# Editing a minibinder against a tyrosine phosphatase domain protein

The target is Tyrosine specific protein phosphatases domain-containing protein.

Target sequence: MTKIKFPFIKHDEAHPIFEYDKIDDYILIGTNMCCQTHFDEELLDQEVNADISLEEERLDAAQGVKYFLWLPTADHTPSTQEQLKVGVDMIDSLVRQKIRMYIHCKNGHGRAPTLVSAYYIAQGLSVEEAIKKIQDKRSVIHLDQNQIDALDQFKKNFS

Starting binder sequence: GRRVRADVRVRQLGGSDEELIEVLEALAELIEEIIEEAPDGEEVDEYWYLRLPNIHVDLRIEITN

Predicted starting complex, target first:
């Protein structure tokens, strides 16, 4: 077996590729490949200056980004109500300052869309409207029922 | 016959030219290994990546018959 000097990784279910979608003028959702060794330079060139991670499995190498928030959340679970509130408040502050942000978990399918949904709920959308707004731009998202239930609770608590 | 297609993106974000050359040599070794390990008559469609502090590589390699 040939030993290759550098740790090339084959993409599979455990190793996502780098991809993301623009959800609105300020919010991008994507995979954890933004921030493996430092925050992605092409994202910085697009003036994406904030990194918000829901991935508990890995701490981002966020060097280069101006704002970093880590809200560690187990895969297939919702962030806590308090984490959702902290995250929504940061997103709101960044949007008001016209700062673009990259919000991710591992694959950008569940945990990150849950937080962004909570932000739109705080802006006045229903749970269904918030999810649809994201799904229209990132068709691969899939929230588990416990994540949807947490959004219902968030709407009762904070909107 | 057998056809190989490799789409490669290499981005040097800093560091030395020597490190870049070593990464490119390793990439060539990886491609060679993928080709050698692909049995005759089998198709391959694989995506590989490398994320070093100063160098990012993306490879999509397809082998068709």

All structures and binding outcomes described here were predicted by computation, and none was measured in an assay.

## V23F

The first candidate enlarged the binder's V23, a first-helix residue that rested against the target's F6. The modelled interaction got stronger, and V23F was carried forward. Phenylalanine kept the same partner, probably offering the target's ring a broader nonpolar surface than valine had.

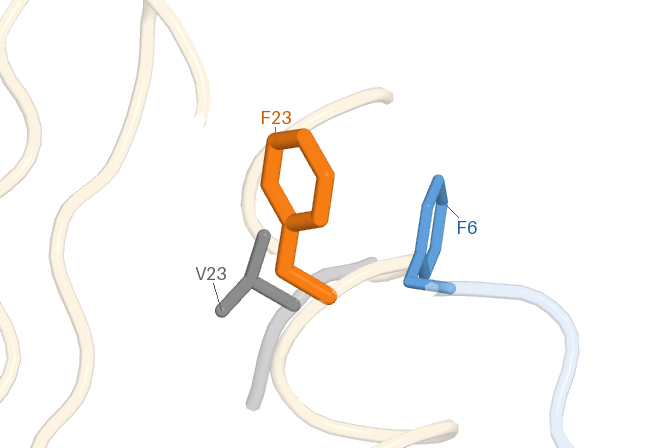
V23F beside the target's F6, with the old side chain in gray, the new one in orange and target residues in blue. Each close-up shows one of several predicted models, with close polar atoms joined by dashes; the text goes by what most predictions agree on, which may be fewer bonds.

## E22L

Next door on the helix, the binder's E22 formed a salt bridge with the target's K5 and leaned on F6. Replacing it with leucine made the modelled interface deteriorate sharply, leaving no reliable pose. Leucine cannot pair with lysine, so the design may have depended on that charge at this stage.

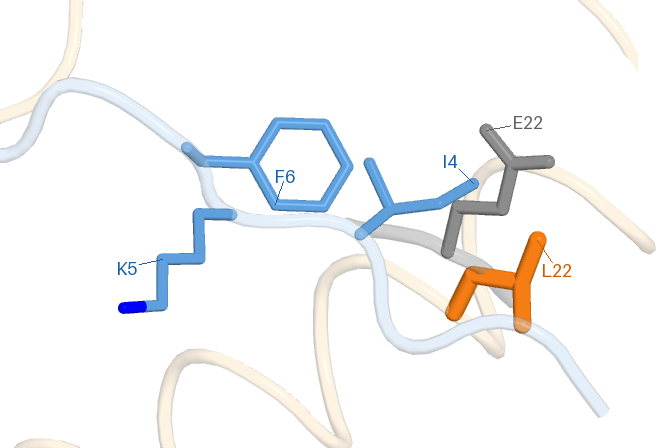
E22L with the target's I4, K5 and F6.

## F23I and L50V

This candidate shrank the binder's F23, which touched the target's F6, and its second-strand L50, which lay across the target's F6, P7 and F8. The modelled interaction became much weaker. The binder could not be placed with confidence; thinner packing around F6 was a plausible cause, but neither edit could be blamed individually.

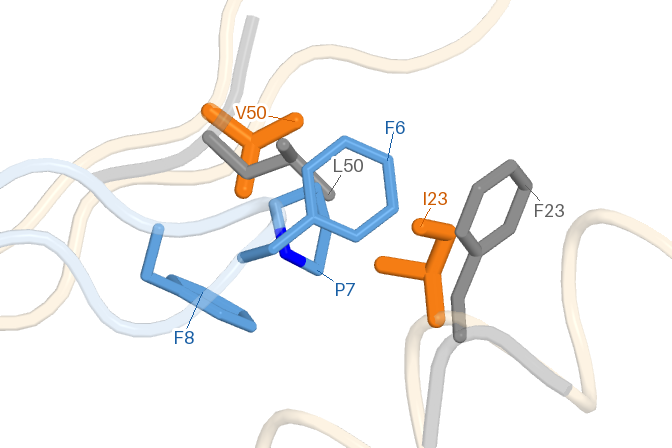
L50V and F23I with the target's F6, P7 and F8.

## Y47Q and H56P

The binder's Y47, on the second strand, made a backbone hydrogen bond with the target's H11 and packed against H11 and I17. Its H56, on the third strand, hydrogen-bonded to the target's T37. With glutamine and proline in their places, the modelled interface deteriorated badly and no dependable pose emerged. Proline lacks both histidine's polar side chain and a backbone NH, so it may have disturbed the strand, although this pair alone could not show that.

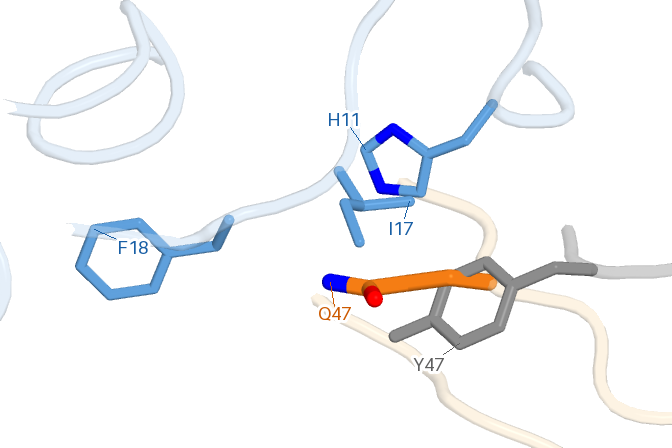
Y47Q with the target's H11, I17 and F18.

## R9N and L50V

Here an edit to the binder's first-strand R9, which only grazed the target's E42, accompanied L50V at the contact with F6, P7 and F8. The result was a far weaker modelled interaction, with no trustworthy placement. Both heavy losses involving L50V hinted that valine was too short there, though it was never tested alone.

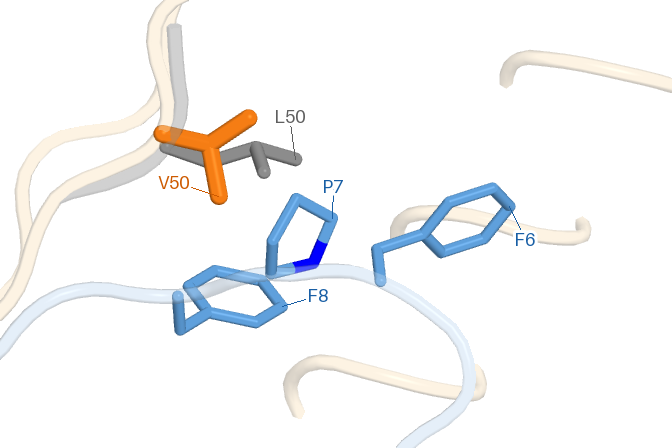
L50V with the target's F6, P7 and F8, the variant overlaid on the earlier design's pose.

## L50A and V57L

The binder's L50, spanning the target's F6 to F8, was cut back to alanine, while third-strand V57, another neighbor of the target's F8, grew to leucine. The modelled interface deteriorated, and the pose was uncertain. Extra bulk at 57 apparently could not replace the lost leucine, or was itself unwelcome.

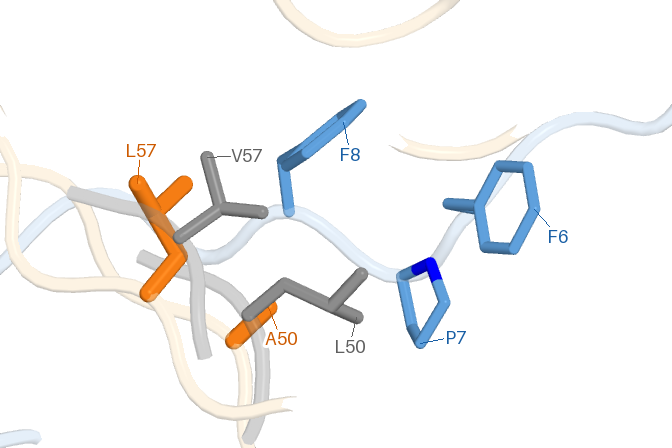
L50A and V57L with the target's F6, P7 and F8.

## L52N

In the best design so far, the binder's second-strand L52 rested on the target's P7. Asparagine at this position weakened the modelled interaction. There was no convincing pose to inspect, but a polar amide seemed a poor substitute for leucine beside a nonpolar stretch of the target.

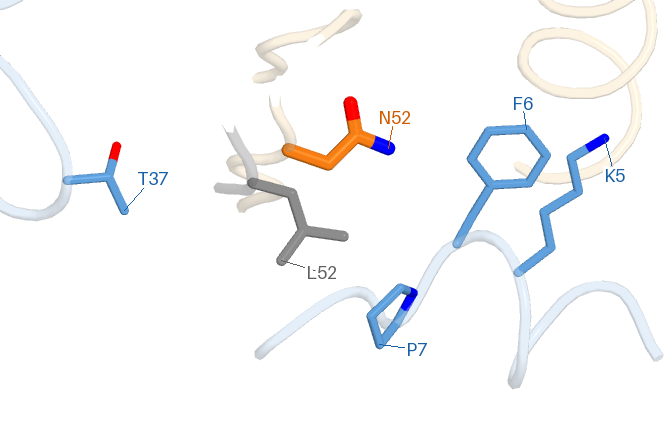
L52N with the target's K5, F6, P7 and T37.

## L52F and V57W

Aromatic rings replaced the binder's L52 and V57, which touched the target's P7 and F8 respectively. The modelled interaction got much weaker, and the binding position could not be settled. Crowding was a reasonable guess, though either ring might have been responsible. The best design so far still carried only V23F.

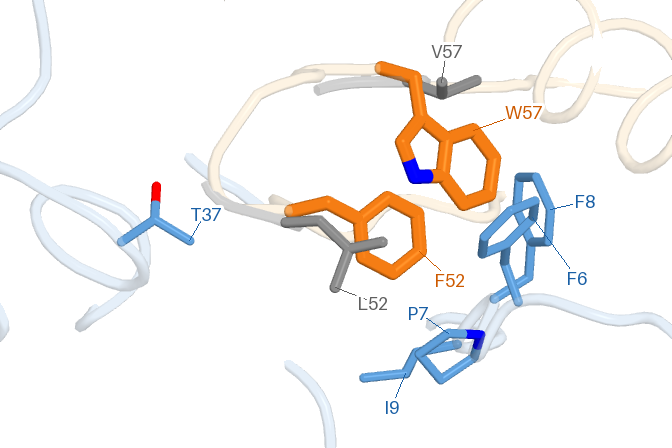
L52F and V57W with the target's F6, P7, F8, I9 and T37, the variant overlaid on the earlier design's pose.

## Y47Q

This candidate changed only the binder's Y47, which was backbone-bonded to the target's H11 and packed against H11 and I17. The modelled interface improved, and Y47Q joined V23F.

Glutamine gave up I17 but kept both the packing and the backbone bond with H11. Elsewhere, the binder's Q12 gained hydrogen bonds to the target's H38 and E41 and packed against E41. The tyrosine ring was evidently dispensable, which pointed to H56P as the trouble in the earlier pair.

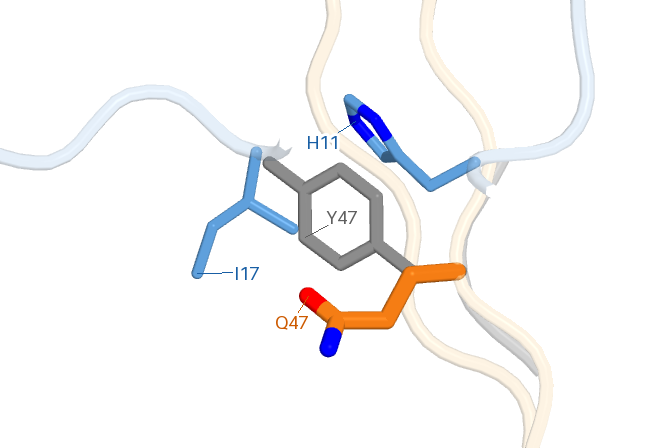
Y47Q with the target's H11 and I17.

## A26I and E43D

The binder's A26 faced the target's F6 from the first helix, whereas its loop residue E43 had no lasting target contact. Editing both gave a weaker modelled interaction. Isoleucine still touched F6 and the binder's L52 picked up the target's P7, but D43 made no steady contact and the binder's Q12 lost its partners. The larger side chain at 26 may have shifted the fit.

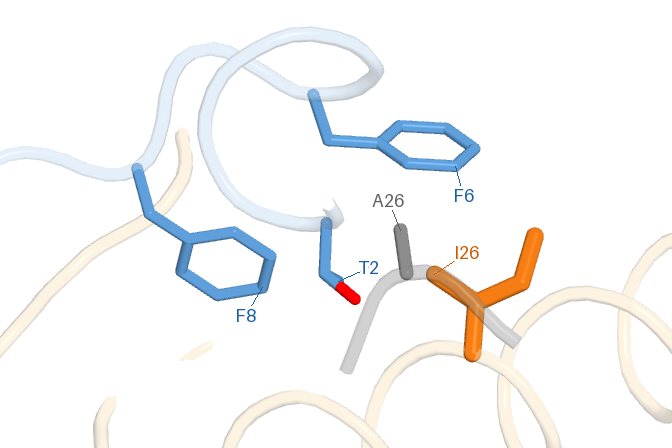
A26I with the target's T2, F6 and F8.

## A26I

The same edit to the binder's A26, against the target's F6, was then made by itself. Again the modelled interface deteriorated, so E43D was not needed to explain the previous loss. Isoleucine reached the target's K5 as well as F6, while the binder's Q12 contacts disappeared. Alanine's small size probably let the helix sit more comfortably against F6.

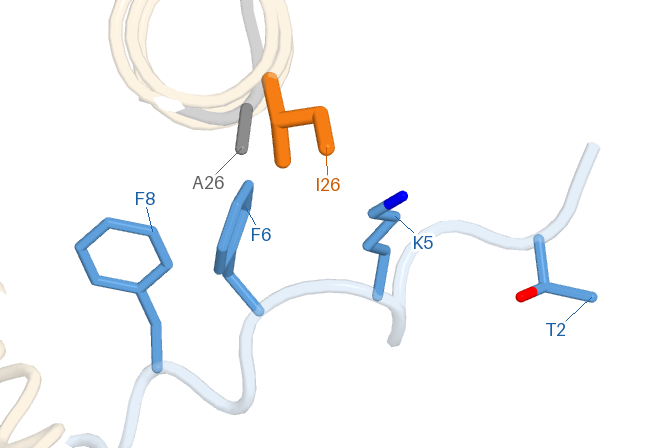
A26I with the target's T2, K5, F6 and F8.

## L52N

With Y47Q in place, the binder's L52 lay against the target's F6, and asparagine was tried there again. The modelled interaction weakened greatly. N52 merely brushed the target's K5, F6 and T37, and the binder's Q12 let go. Losses in both backgrounds suggested that this position needed a hydrophobic side chain.

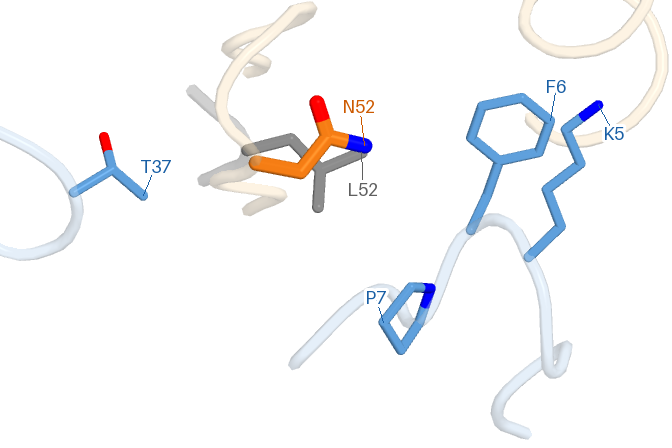
L52N with the target's K5, F6, P7 and T37.

## F23Y

This edit added a hydroxyl to the binder's F23, which now touched the target's F6 and F8. The modelled interaction was essentially unchanged, and phenylalanine stayed. Tyrosine kept only F6, and the binder's Q12 contacts vanished again. Their loss at no evident cost made them a doubtful explanation for the earlier outcomes.

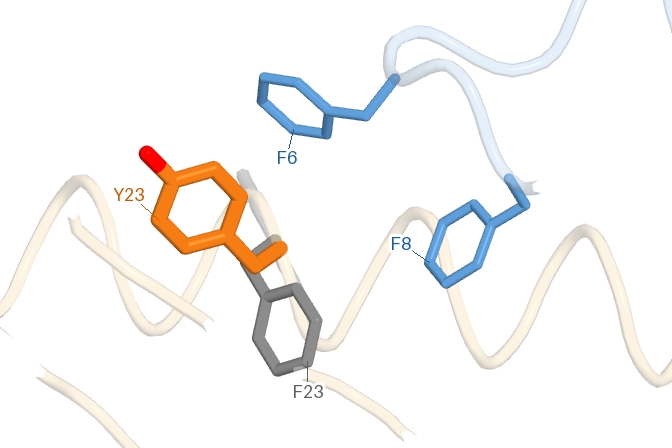
F23Y with the target's F6 and F8.

## L13F and F23I

The binder's loop residue L13, by now without a steady target partner, became phenylalanine, while its F23, against the target's F6 and F8, became isoleucine. The modelled interface improved, and both edits were kept.

F13 settled against the target's H38 and E41, and the binder's H56 also packed on H38. I23 retained only F6, and the binder's Q12 contacts were lost. Better coverage of H38 may have driven the gain, but the edits were not separated. Isoleucine was at least acceptable at 23 here, adding to the suspicion on L50V.

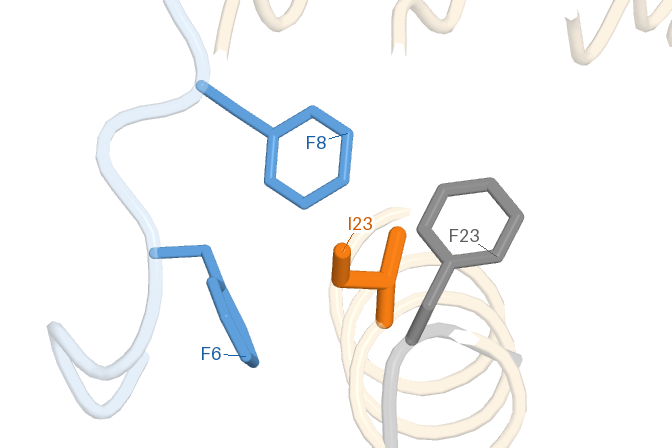
F23I with the target's F6 and F8.

## E22L

In the best design so far, the binder's E22 touched the target's F6 but lacked the salt bridge to K5. Swapping in leucine left the modelled interaction about as strong as before, and the edit was not adopted. Leucine maintained the F6 contact. The contrast with the earlier E22L candidate suggested that the charge mattered when it was actually paired with K5.

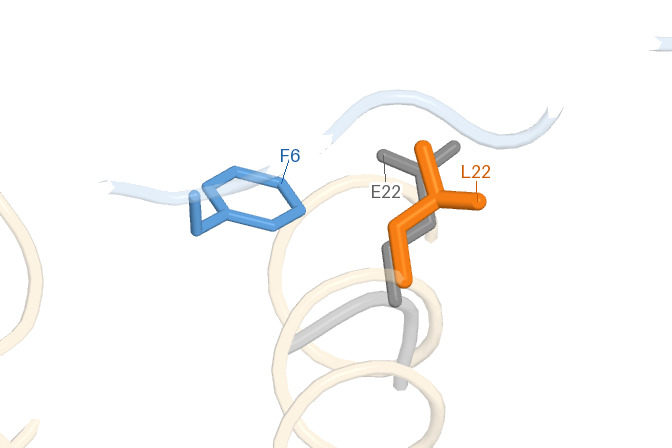
E22L with the target's F6.

## E43D and Y49F

This candidate shortened the binder's E43, still without a steady target contact, and removed the hydroxyl from its Y49. That second-strand tyrosine was backbone-bonded to the target's I9 and packed among I9, H11, H15 and M33. Together the edits strengthened the modelled interaction, and both were carried forward.

F49 preserved all of those contacts, D43 gained none, and the binder's E22 regained its salt bridge with the target's K5. A less polar ring may have suited I9 and M33, but the contacts did not reveal which edit helped.

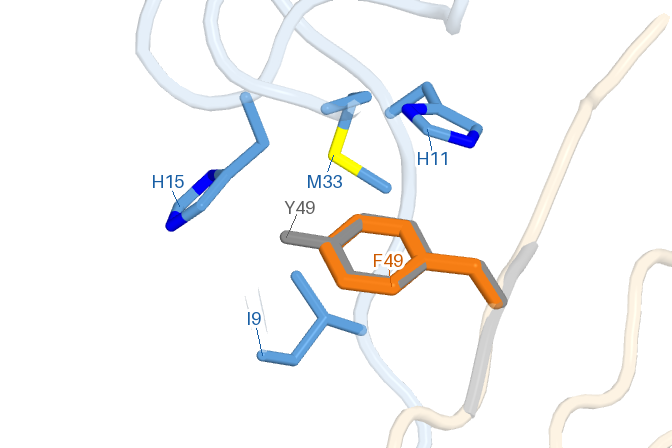
Y49F with the target's I9, H11, H15 and M33.

## I23F and L27V

On the binder's first helix, I23 against the target's F6 went back to phenylalanine, and L27 against F8 was shortened to valine. The modelled interface deteriorated. Both positions kept their partners, and the binder's A26 reached F8, but its L52 lost F6. Since F23 had served well before, the shorter, less helix-friendly valine was the likelier cause, though it was not isolated.

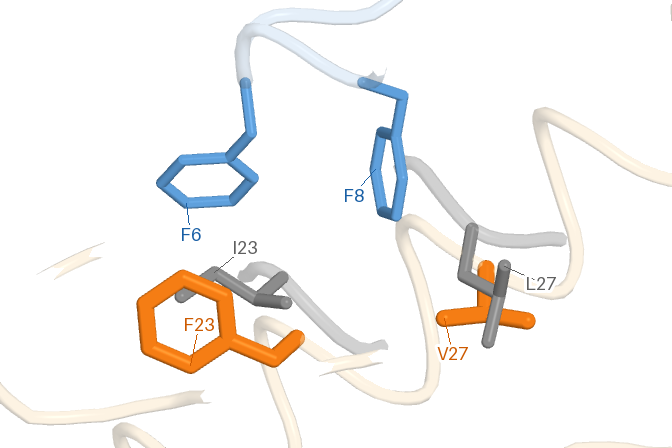
I23F and L27V with the target's F6 and F8.

## R11F

The binder's first-strand R11 formed a salt bridge with the target's D40. Phenylalanine there made the modelled interaction far weaker. The ring only skimmed the target's E42, and an uncharged side chain presumably could not replace arginine on this acidic patch.

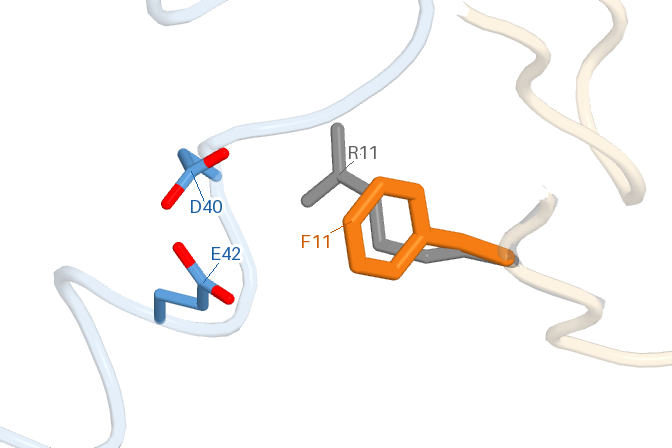
R11F with the target's D40 and E42.

## The resulting design

The best design overall came from the E43D and Y49F candidate and differed from the start by L13F, V23I, E43D, Y47Q and Y49F. Its modelled interaction was far stronger than the starting one, and its interface was predicted with confidence.

Final binder sequence: GRRVRADVRVRQFGGSDEELIEILEALAELIEEIIEEAPDGEDVDEQWFLRLPNIHVDLRIEITN

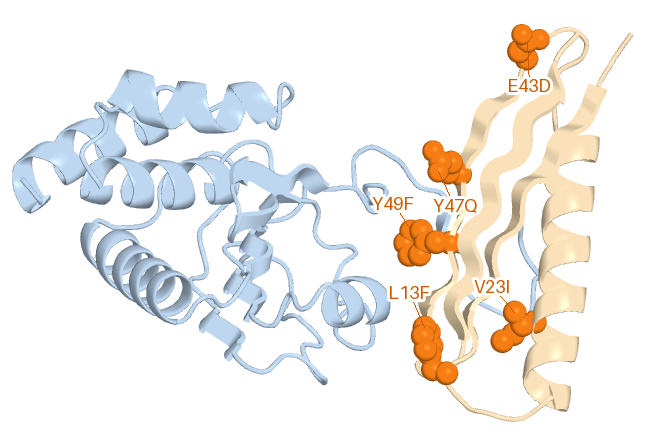
The final complex, with the target in pale blue, the binder in pale orange and side chains that differ from the start as orange spheres.

## What the target wants from a binder

The predictions favored a close hydrophobic fit around the target's F6 and F8. On the binder, that meant isoleucine or an aromatic ring at 23, a small alanine at 26, leucines at 27, 50 and 52, and valine at 57, with the unedited L30 and W48 also covering F8. Beside this patch, binder positions 47 and 49 made backbone hydrogen bonds to the target's H11 and I9. Glutamine was preferred to tyrosine at 47, and phenylalanine filled the site at 49 without a hydroxyl.

Around the edges, the favored design matched charges: the binder's R11 with the target's D40, R9 with E42, E46 with K10, and E22 with K5. Of these, R11 had the clearest support, while the value of E22 depended on the background. The binder's F13 and H56 covered the target's H38, with H56 also hydrogen-bonding to T37.

The predictions argued against a bulky residue at binder position 26, a polar one at 52, or an aromatic ring in place of R11. Less certainly, because these edits came in pairs, they also disfavored shortening L27 or L50, enlarging V57, and putting proline at 56.